Student: What surface does this minibinder cover on its target, a DinB superfamily protein from Flavobacteriaceae?

Target: MENILNTMVQVRKRLHSILDLTPKEQLLQIPEGFRNNIWWNIAHVVVTQQLLVYRFSGLQIRIPEGYVDKYRKGTVPGDAPSDEEIKEVAALLISTVEWMEEDYRNGLFKNYQSYTTSANVTLGNVDEAIAFNLFHEGLHIGAIIALQKMLK

Starting binder: MSEAEKILDEIVEALKEELGGKEEQFRKILKAAGQTVYEEGLNLPAAYESAAFFFKFLGISEEVAKKMVEYFKAYIEEKKQ

Folding the sequences together gives this model.
């Protein structure tokens, strides 16, 4: 578990750097062959970690609930985010992993409610959910890198 | 056995020492990842970059990373049927 958590911190630092260094207009481009943008992928990573780890443990998520409706699985980019929303998500990229590490050490996820994906795969405990979340974040980093190569 | 499942078996075998008895957990994760790729419409360029990320930053071999791309392609193809 420690190696997975440490790797997730490095992933989030990479995403934070991309968010910080990419001009807003480039964050929002939807190039040919894509259904979303760099911004959506970054916010989606934050939202999905909270759903997989906190909500499916029966806990309140630690991000604004409005972000779930905007960035959860099945959504597409809507209205452009405000600069304040971008600043908040940049902070949340780091905070949500730090909070998860602390909450994990404190035993907060002991009542994980099992989640069965549409692939008929059951994540039966929080350790499986955290491990899947790392892979999921890697998939979205790959999407972001592919989007970056298409920027105009 | 489907083509996606055959490729998944090859990935798990290639990582057997690294997985250290967690092969079933890893299979579950890769199946869920394949479904994510399909459902979220992650295109082939995105799948390629994800594999390159896993190769460079998570320490999996280039051979395994290439097999992950093959797995995602086979998974998507089977779900279209």
């Amino acid at each position: 578990m420690e190696n997975i958590l440490n790797t997730m911190v490095q992933v989030r630092k990479r995403l934070h750097s991309i968010l910080d260094l990419t001009p807003k207009e480039q964050l929002l481009q939807i190039p040919e062959g894509f259904r979303n943008n760099i911004w959506w992928n970054i916010a989606h990573v934050v939202v999905t970690q909270q759903l997989l780890v906190y909500r499916f443990s029966g806990l309140q998520i630690r991000i604004p609930e409005g972000y779930v409706d905007k960035y959860r699985k099945g959504t597409v980019p809507g209205d452009a985010p405000s600069d304040e929303e971008i600043k908040e998500v940049a902070a949340l990229l780091i905070s949500t992993v730090e909070w998860m590490e602390e909450d994990y050490r404190n035993g907060l996820f002991k009542n994980y409610q099992s989640y069965t994906t549409s692939a008929n795969v059951t994540l039966g405990n929080v350790d499986e959910a955290i491990a899947f979340n790392l892979f999921h974040e890697g998939l979205h980093i790959g999407a972001i890198i592919a989007l970056q190569k298409m920027l105009k | 056995m489907s083509e996606a499942e055959k490729i998944l078996d090859e990935i798990v075998e290639a990582l057997k020492e690294e997985l250290g008895g967690k092969e079933e957990q890893f299979r579950k994760i890769l199946k869920a990842a394949g479904q994510t790729v399909y459902e979220e419409g992650l295109n082939l360029p995105a799948a390629y970059e994800s594999a390159a990320f896993f190769f460079k930053f998570l320490g999996i071999s280039e051979e395994v990373a290439k097999k992950m791309v093959e797995y995602f392609k086979a998974y998507i193809e089977e779900k279209k049927q």

Tutor: Mainly a helical face bearing Phe132, Phe135 and Leu139, plus nearby histidines, loops and strands. The binder meets it chiefly with helices 2 and 3. All structures and outcomes here are computed, not measured.

Student: In the binder, do phenylalanine 26 to methionine, isoleucine 29 to valine, alanine 32 to valine and glutamate 40 to proline preserve, improve or reduce binding?

Tutor: They greatly reduce predicted binding, leaving no reliable pose. Glu40 originally hydrogen-bonds to target His44 and His140. Proline cannot do that and disrupts helices, making it a suspect, though untested alone.

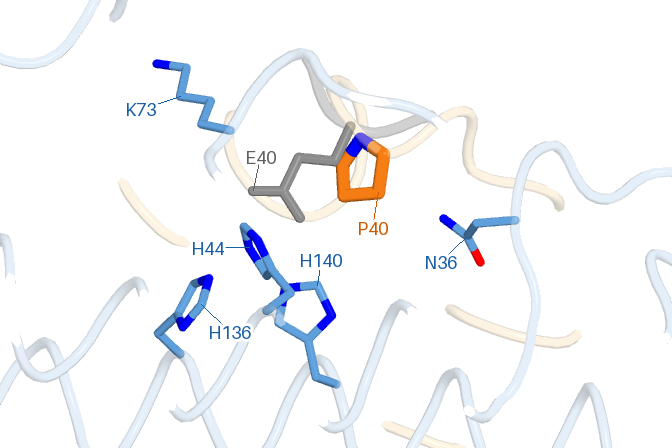
Glutamate 40 to proline near target His44 and His140, with the old side chain gray, the new one orange and target residues blue. The close-ups each come from a single predicted structure, whose polar contacts are dashed; the description keeps to bonds found in a majority of the models.

Student: Would alanine 33 to valine with valine 37 to alanine strengthen the grip?

Tutor: Yes, the modelled grip strengthens, and this becomes the working design. Ala33 only grazes the target, whereas Val33 nestles against its Phe132, Phe135 and Leu139. Ala37 draws back from Leu139. The pair probably puts hydrophobic bulk where it fits better.

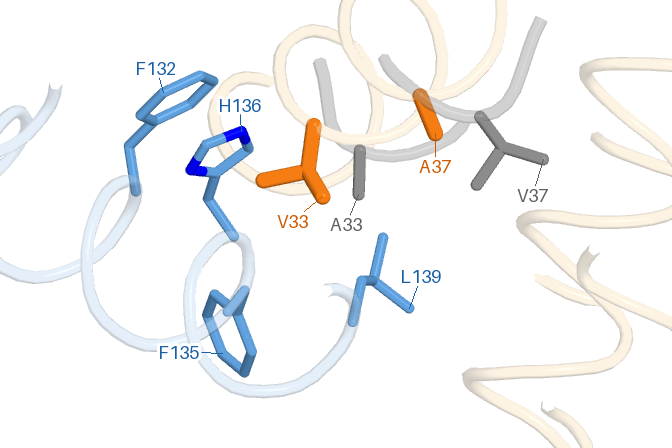
Alanine 33 to valine and valine 37 to alanine near target Phe132, Phe135 and Leu139.

Student: Does asparagine 43 to leucine reduce affinity?

Tutor: Yes, predicted affinity falls. Both loop residues touch target Phe34, but leucine lacks the amide that hydrogen-bonds to the target's Gly33 backbone, which likely explains the loss.

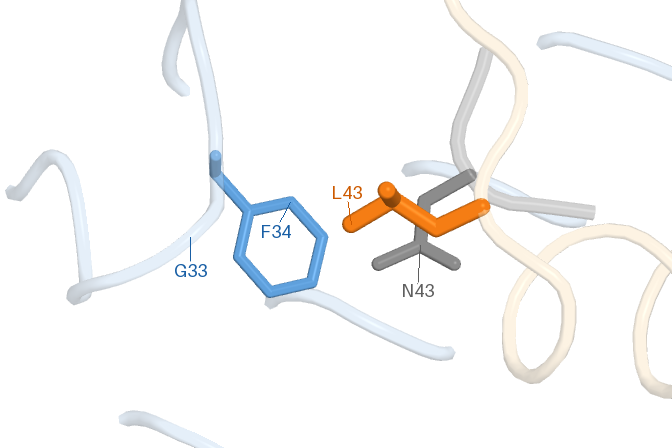
Asparagine 43 to leucine beside target Gly33 and Phe34.

Student: Do leucine 42 to isoleucine, asparagine 43 to phenylalanine, serine 50 to alanine and phenylalanine 57 to alanine give the target a stronger partner?

Tutor: No, a weaker one is predicted. Ile42 reaches target His140 and Ala50 meets Gly142 and Ile145, but Phe43 loses both of asparagine's contacts. That echoes the leucine mutant, though any of these substitutions could contribute.

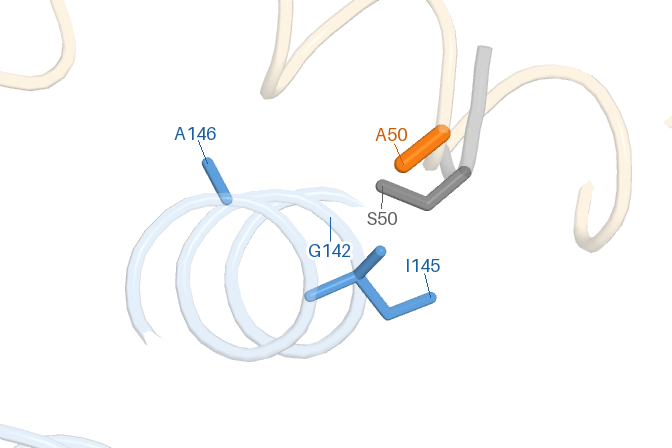
Serine 50 to alanine near target Gly142 and Ile145.

Student: Is serine 50 to glycine worth pursuing?

Tutor: No, it is expected to bind worse. Serine skims target Gly142, and glycine skims Gly138 and Gly142. Glycine may loosen helix 3, and the binder's Asn43 also loses its hydrogen bond.

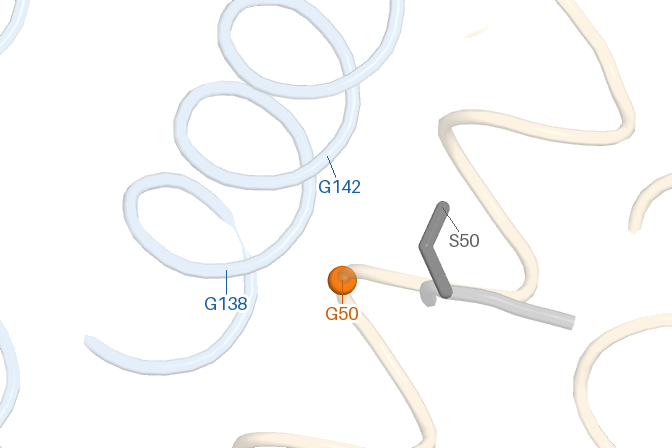
Serine 50 to glycine near target Gly138 and Gly142, with the old binder laid onto the new pose.

Student: Is binding preserved, improved or reduced after leucine 30 to isoleucine?

Tutor: Reduced, in the prediction. Both rest on target Phe135, so the contacts don't explain it. Isoleucine's branch near the backbone may suit helix 2 less well.

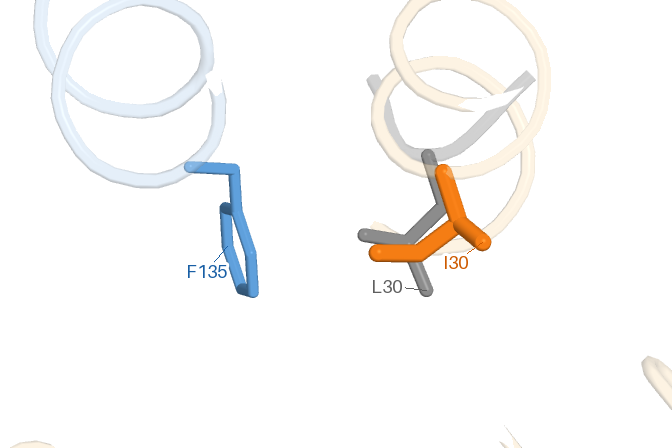
Leucine 30 to isoleucine beside target Phe135.

Student: Would isoleucine 29 to tyrosine tighten the hold?

Tutor: No, the computed hold is far weaker. Isoleucine fits against target Ala131, Phe132 and Phe135, while tyrosine trades Phe132 for Glu128. Its long, polar-tipped ring seems too big for this hydrophobic spot.

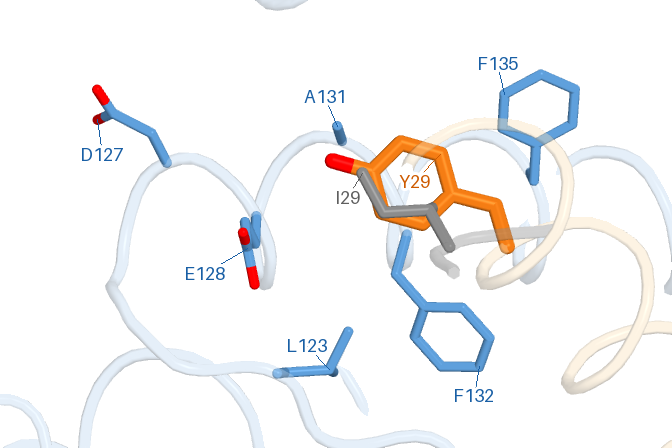
Isoleucine 29 to tyrosine among target Glu128, Ala131, Phe132 and Phe135.

Student: Does alanine 47 to methionine lower affinity?

Tutor: No, it raises predicted affinity and joins the working design. Neither residue makes a consistent target contact in this comparison, so the gain has no evident cause at the interface.

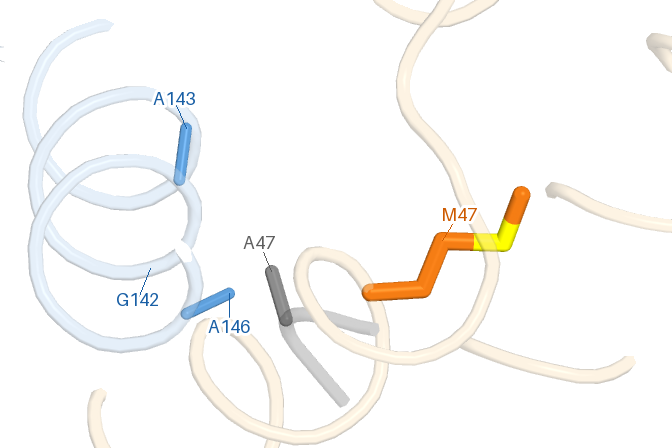
Alanine 47 to methionine, with target Gly142, Ala143 and Ala146.

Student: Do phenylalanine 26 to valine, lysine 28 to arginine, valine 33 to phenylalanine and alanine 46 to threonine make a stronger partner?

Tutor: No, a much weaker one is predicted. Arg28 keeps the salt bridge to target Glu128 but loses the hydrogen bond to Thr122's backbone. Phe33 touches the same residues as valine and may crowd them. Val26 leaves target Phe135, and Thr46 stays on Ala143. The blame cannot be divided.

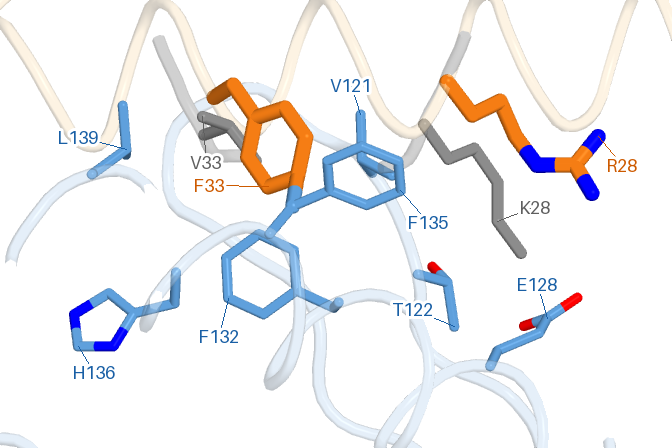
Valine 33 to phenylalanine and lysine 28 to arginine near target Thr122, Glu128, Phe132 and Phe135.

Student: Is the phenylalanine 72 to glutamine mutant worth pursuing?

Tutor: No, its modelled binding is far worse. From helix 4, Phe72 reaches target Leu139, and glutamine loses that contact. A polar amide probably suits this hydrophobic setting poorly.

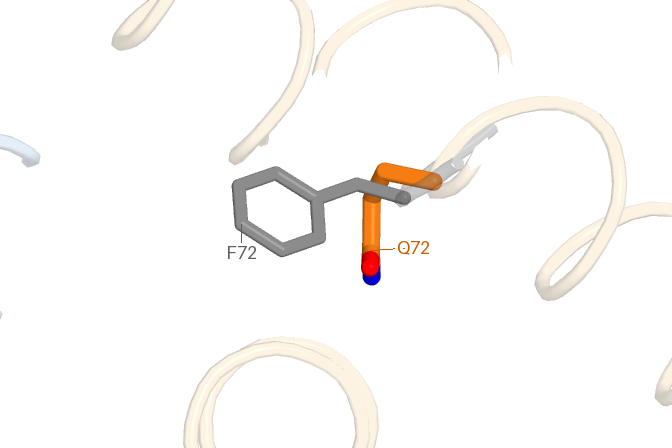
Phenylalanine 72 to glutamine, with the old binder laid onto the new pose and no target residue close enough to draw.

Student: What happens to binding with phenylalanine 26 to tyrosine, lysine 28 to glutamate, leucine 42 to isoleucine and phenylalanine 57 to proline?

Tutor: It is predicted to drop sharply. Tyr26 gains packing on target Ala131 and Phe135, and Ile42 stays on Leu139. But Glu28 loses lysine's salt bridge and hydrogen bond, bringing a like charge toward target Glu128, while Pro57 may distort helix 3. Either could be costly.

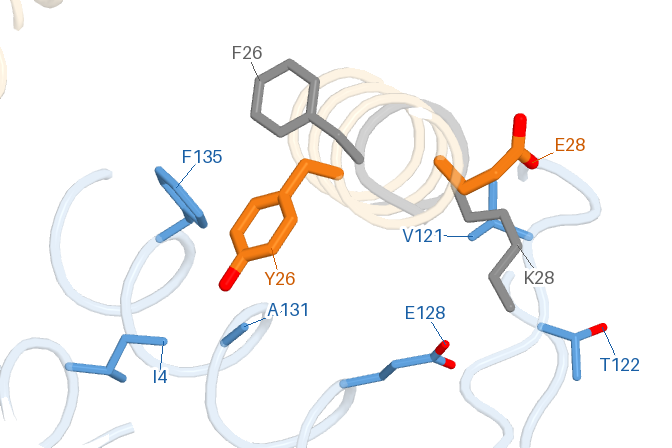
Lysine 28 to glutamate and phenylalanine 26 to tyrosine near target Glu128, Ala131 and Phe135.

Student: Would lysine 31 to arginine, threonine 36 to serine, alanine 51 to leucine and phenylalanine 72 to leucine strengthen the grip?

Tutor: Yes, the predicted grip improves, and all four enter the working design. Arg31 stays on target Val121, and position 36 shifts from Leu139 to Phe132. Leu51 newly packs against Leu139, which Leu72 only brushes. The packing around Leu139 may be better shared, but no single substitution earns the credit.

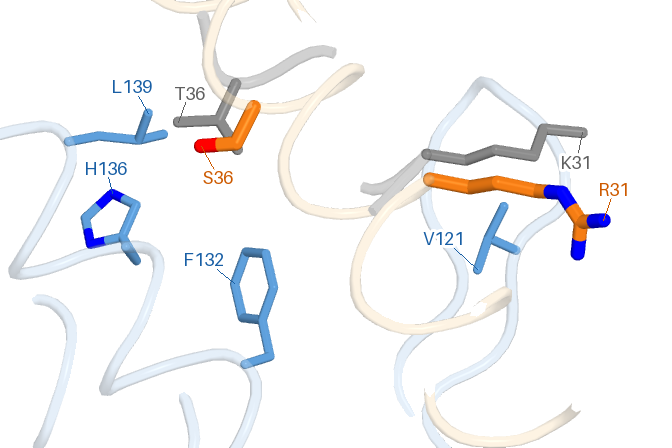
Threonine 36 to serine and lysine 31 to arginine near target Val121, Phe132 and Leu139.

Student: Does serine 50 to phenylalanine reduce affinity?

Tutor: Yes, computed affinity falls steeply. Ser50 now hydrogen-bonds to the target's Gly142 backbone and touches Ile145. The ring lies on Gly138 and Leu139 instead, and binder Met47 loses the contacts it now has with Gly142 and Ala143. The helices probably sit too close for such bulk.

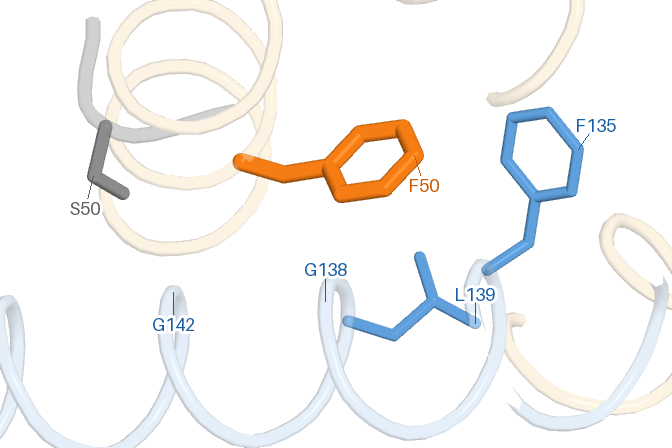
Serine 50 to phenylalanine near target Gly138, Leu139 and Gly142, with the old binder laid onto the new pose.

Student: Does tyrosine 75 to glutamate offer the target a stronger partner?

Tutor: No, a far weaker one in the model. Only a glancing contact with target Ala119 disappears at this position, hardly enough to explain it. Perhaps the ring supports the binder's own fold.

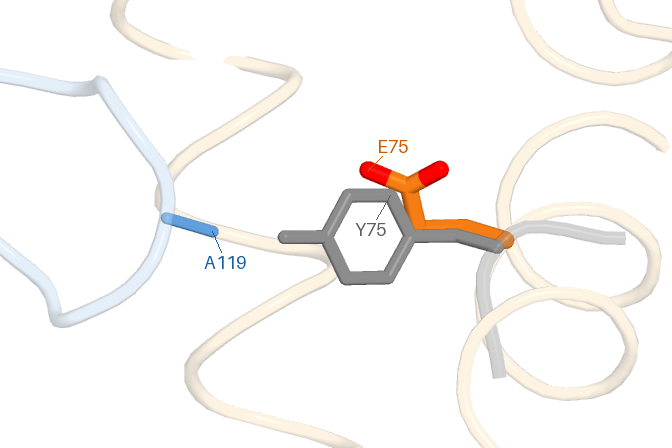
Tyrosine 75 to glutamate near target Ala119.

Student: Is phenylalanine 26 to methionine worth pursuing alone?

Tutor: Not for binding, which is predicted to stay about the same, so Phe26 remains. Both hydrophobic side chains merely graze target Phe135. This suggests that other substitutions caused the first mutant's lost pose, though the background differs.

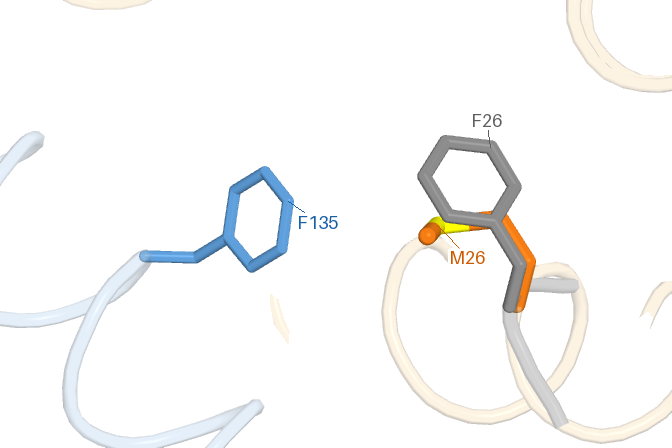
Phenylalanine 26 to methionine beside target Phe135.

Student: Does methionine 47 to arginine preserve, improve or reduce binding?

Tutor: It strongly reduces predicted binding. Methionine covers target Gly142 and Ala143, whereas arginine turns toward Phe34. Binder Asn43 loses its contacts, and Glu49 its salt bridge to target Lys149. A charge seems ill suited to this nonpolar patch.

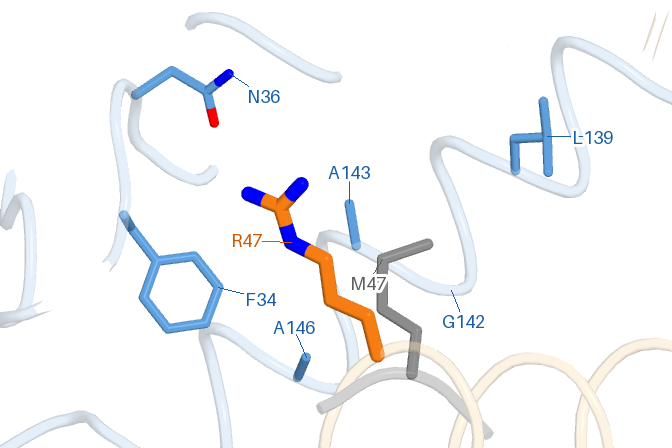
Methionine 47 to arginine near target Phe34, Gly142 and Ala143.

Student: Would lysine 79 to tyrosine strengthen the hold?

Tutor: No, the expected hold weakens. Both residues sit on helix 4 and scarcely reach target Ala119, so the contacts leave this unexplained.

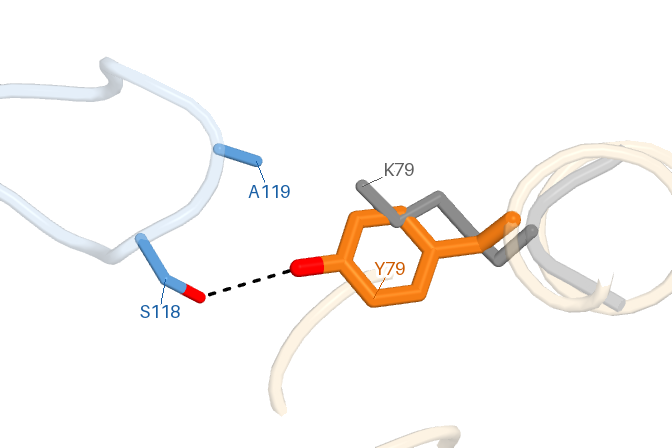
Lysine 79 to tyrosine near target Ser118 and Ala119.

Student: Which design is best overall?

Tutor: The working design, carrying Arg31, Val33, Ser36, Ala37, Met47, Leu51 and Leu72. It is predicted to bind far better than the start, with a confidently modelled interface.

Its sequence: MSEAEKILDEIVEALKEELGGKEEQFRKILRAVGQSAYEEGLNLPAMYESLAFFFKFLGISEEVAKKMVEYLKAYIEEKKQ

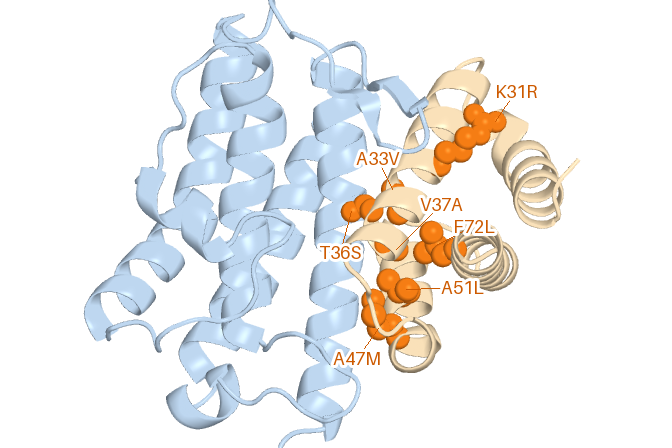
The whole final complex, with the target pale blue, the binder pale orange and side chains that differ from the start as orange spheres.

Student: So what does this target want from a binder?

Tutor: The predictions favor medium-sized hydrophobic side chains over the target's Phe132, Phe135 and Leu139, supplied by binder Ile29, Val33 and Leu51. Where the target helix presents Gly142 and Ala143, they favor a small serine at binder position 50 and an uncharged methionine at 47.

Polar anchors surround that core. Binder Lys28 pairs with target Glu128, Glu39 with Lys73, and Glu49 with Lys149. Glu40 hydrogen-bonds to target His44, His136 and His140, and Asn43 to the Gly33 backbone. Of these anchors, only Asn43 is tested alone.

In the binder, the predictions argue against large rings at 29 or 50, glycine at 50, arginine at 47, glutamine at 72 and hydrophobic replacements for Asn43. They also favor keeping Leu30, Tyr75 and Lys79, for reasons the contacts don't reveal. Helical prolines and a charge reversal at 28 look risky, though they appear only alongside other substitutions.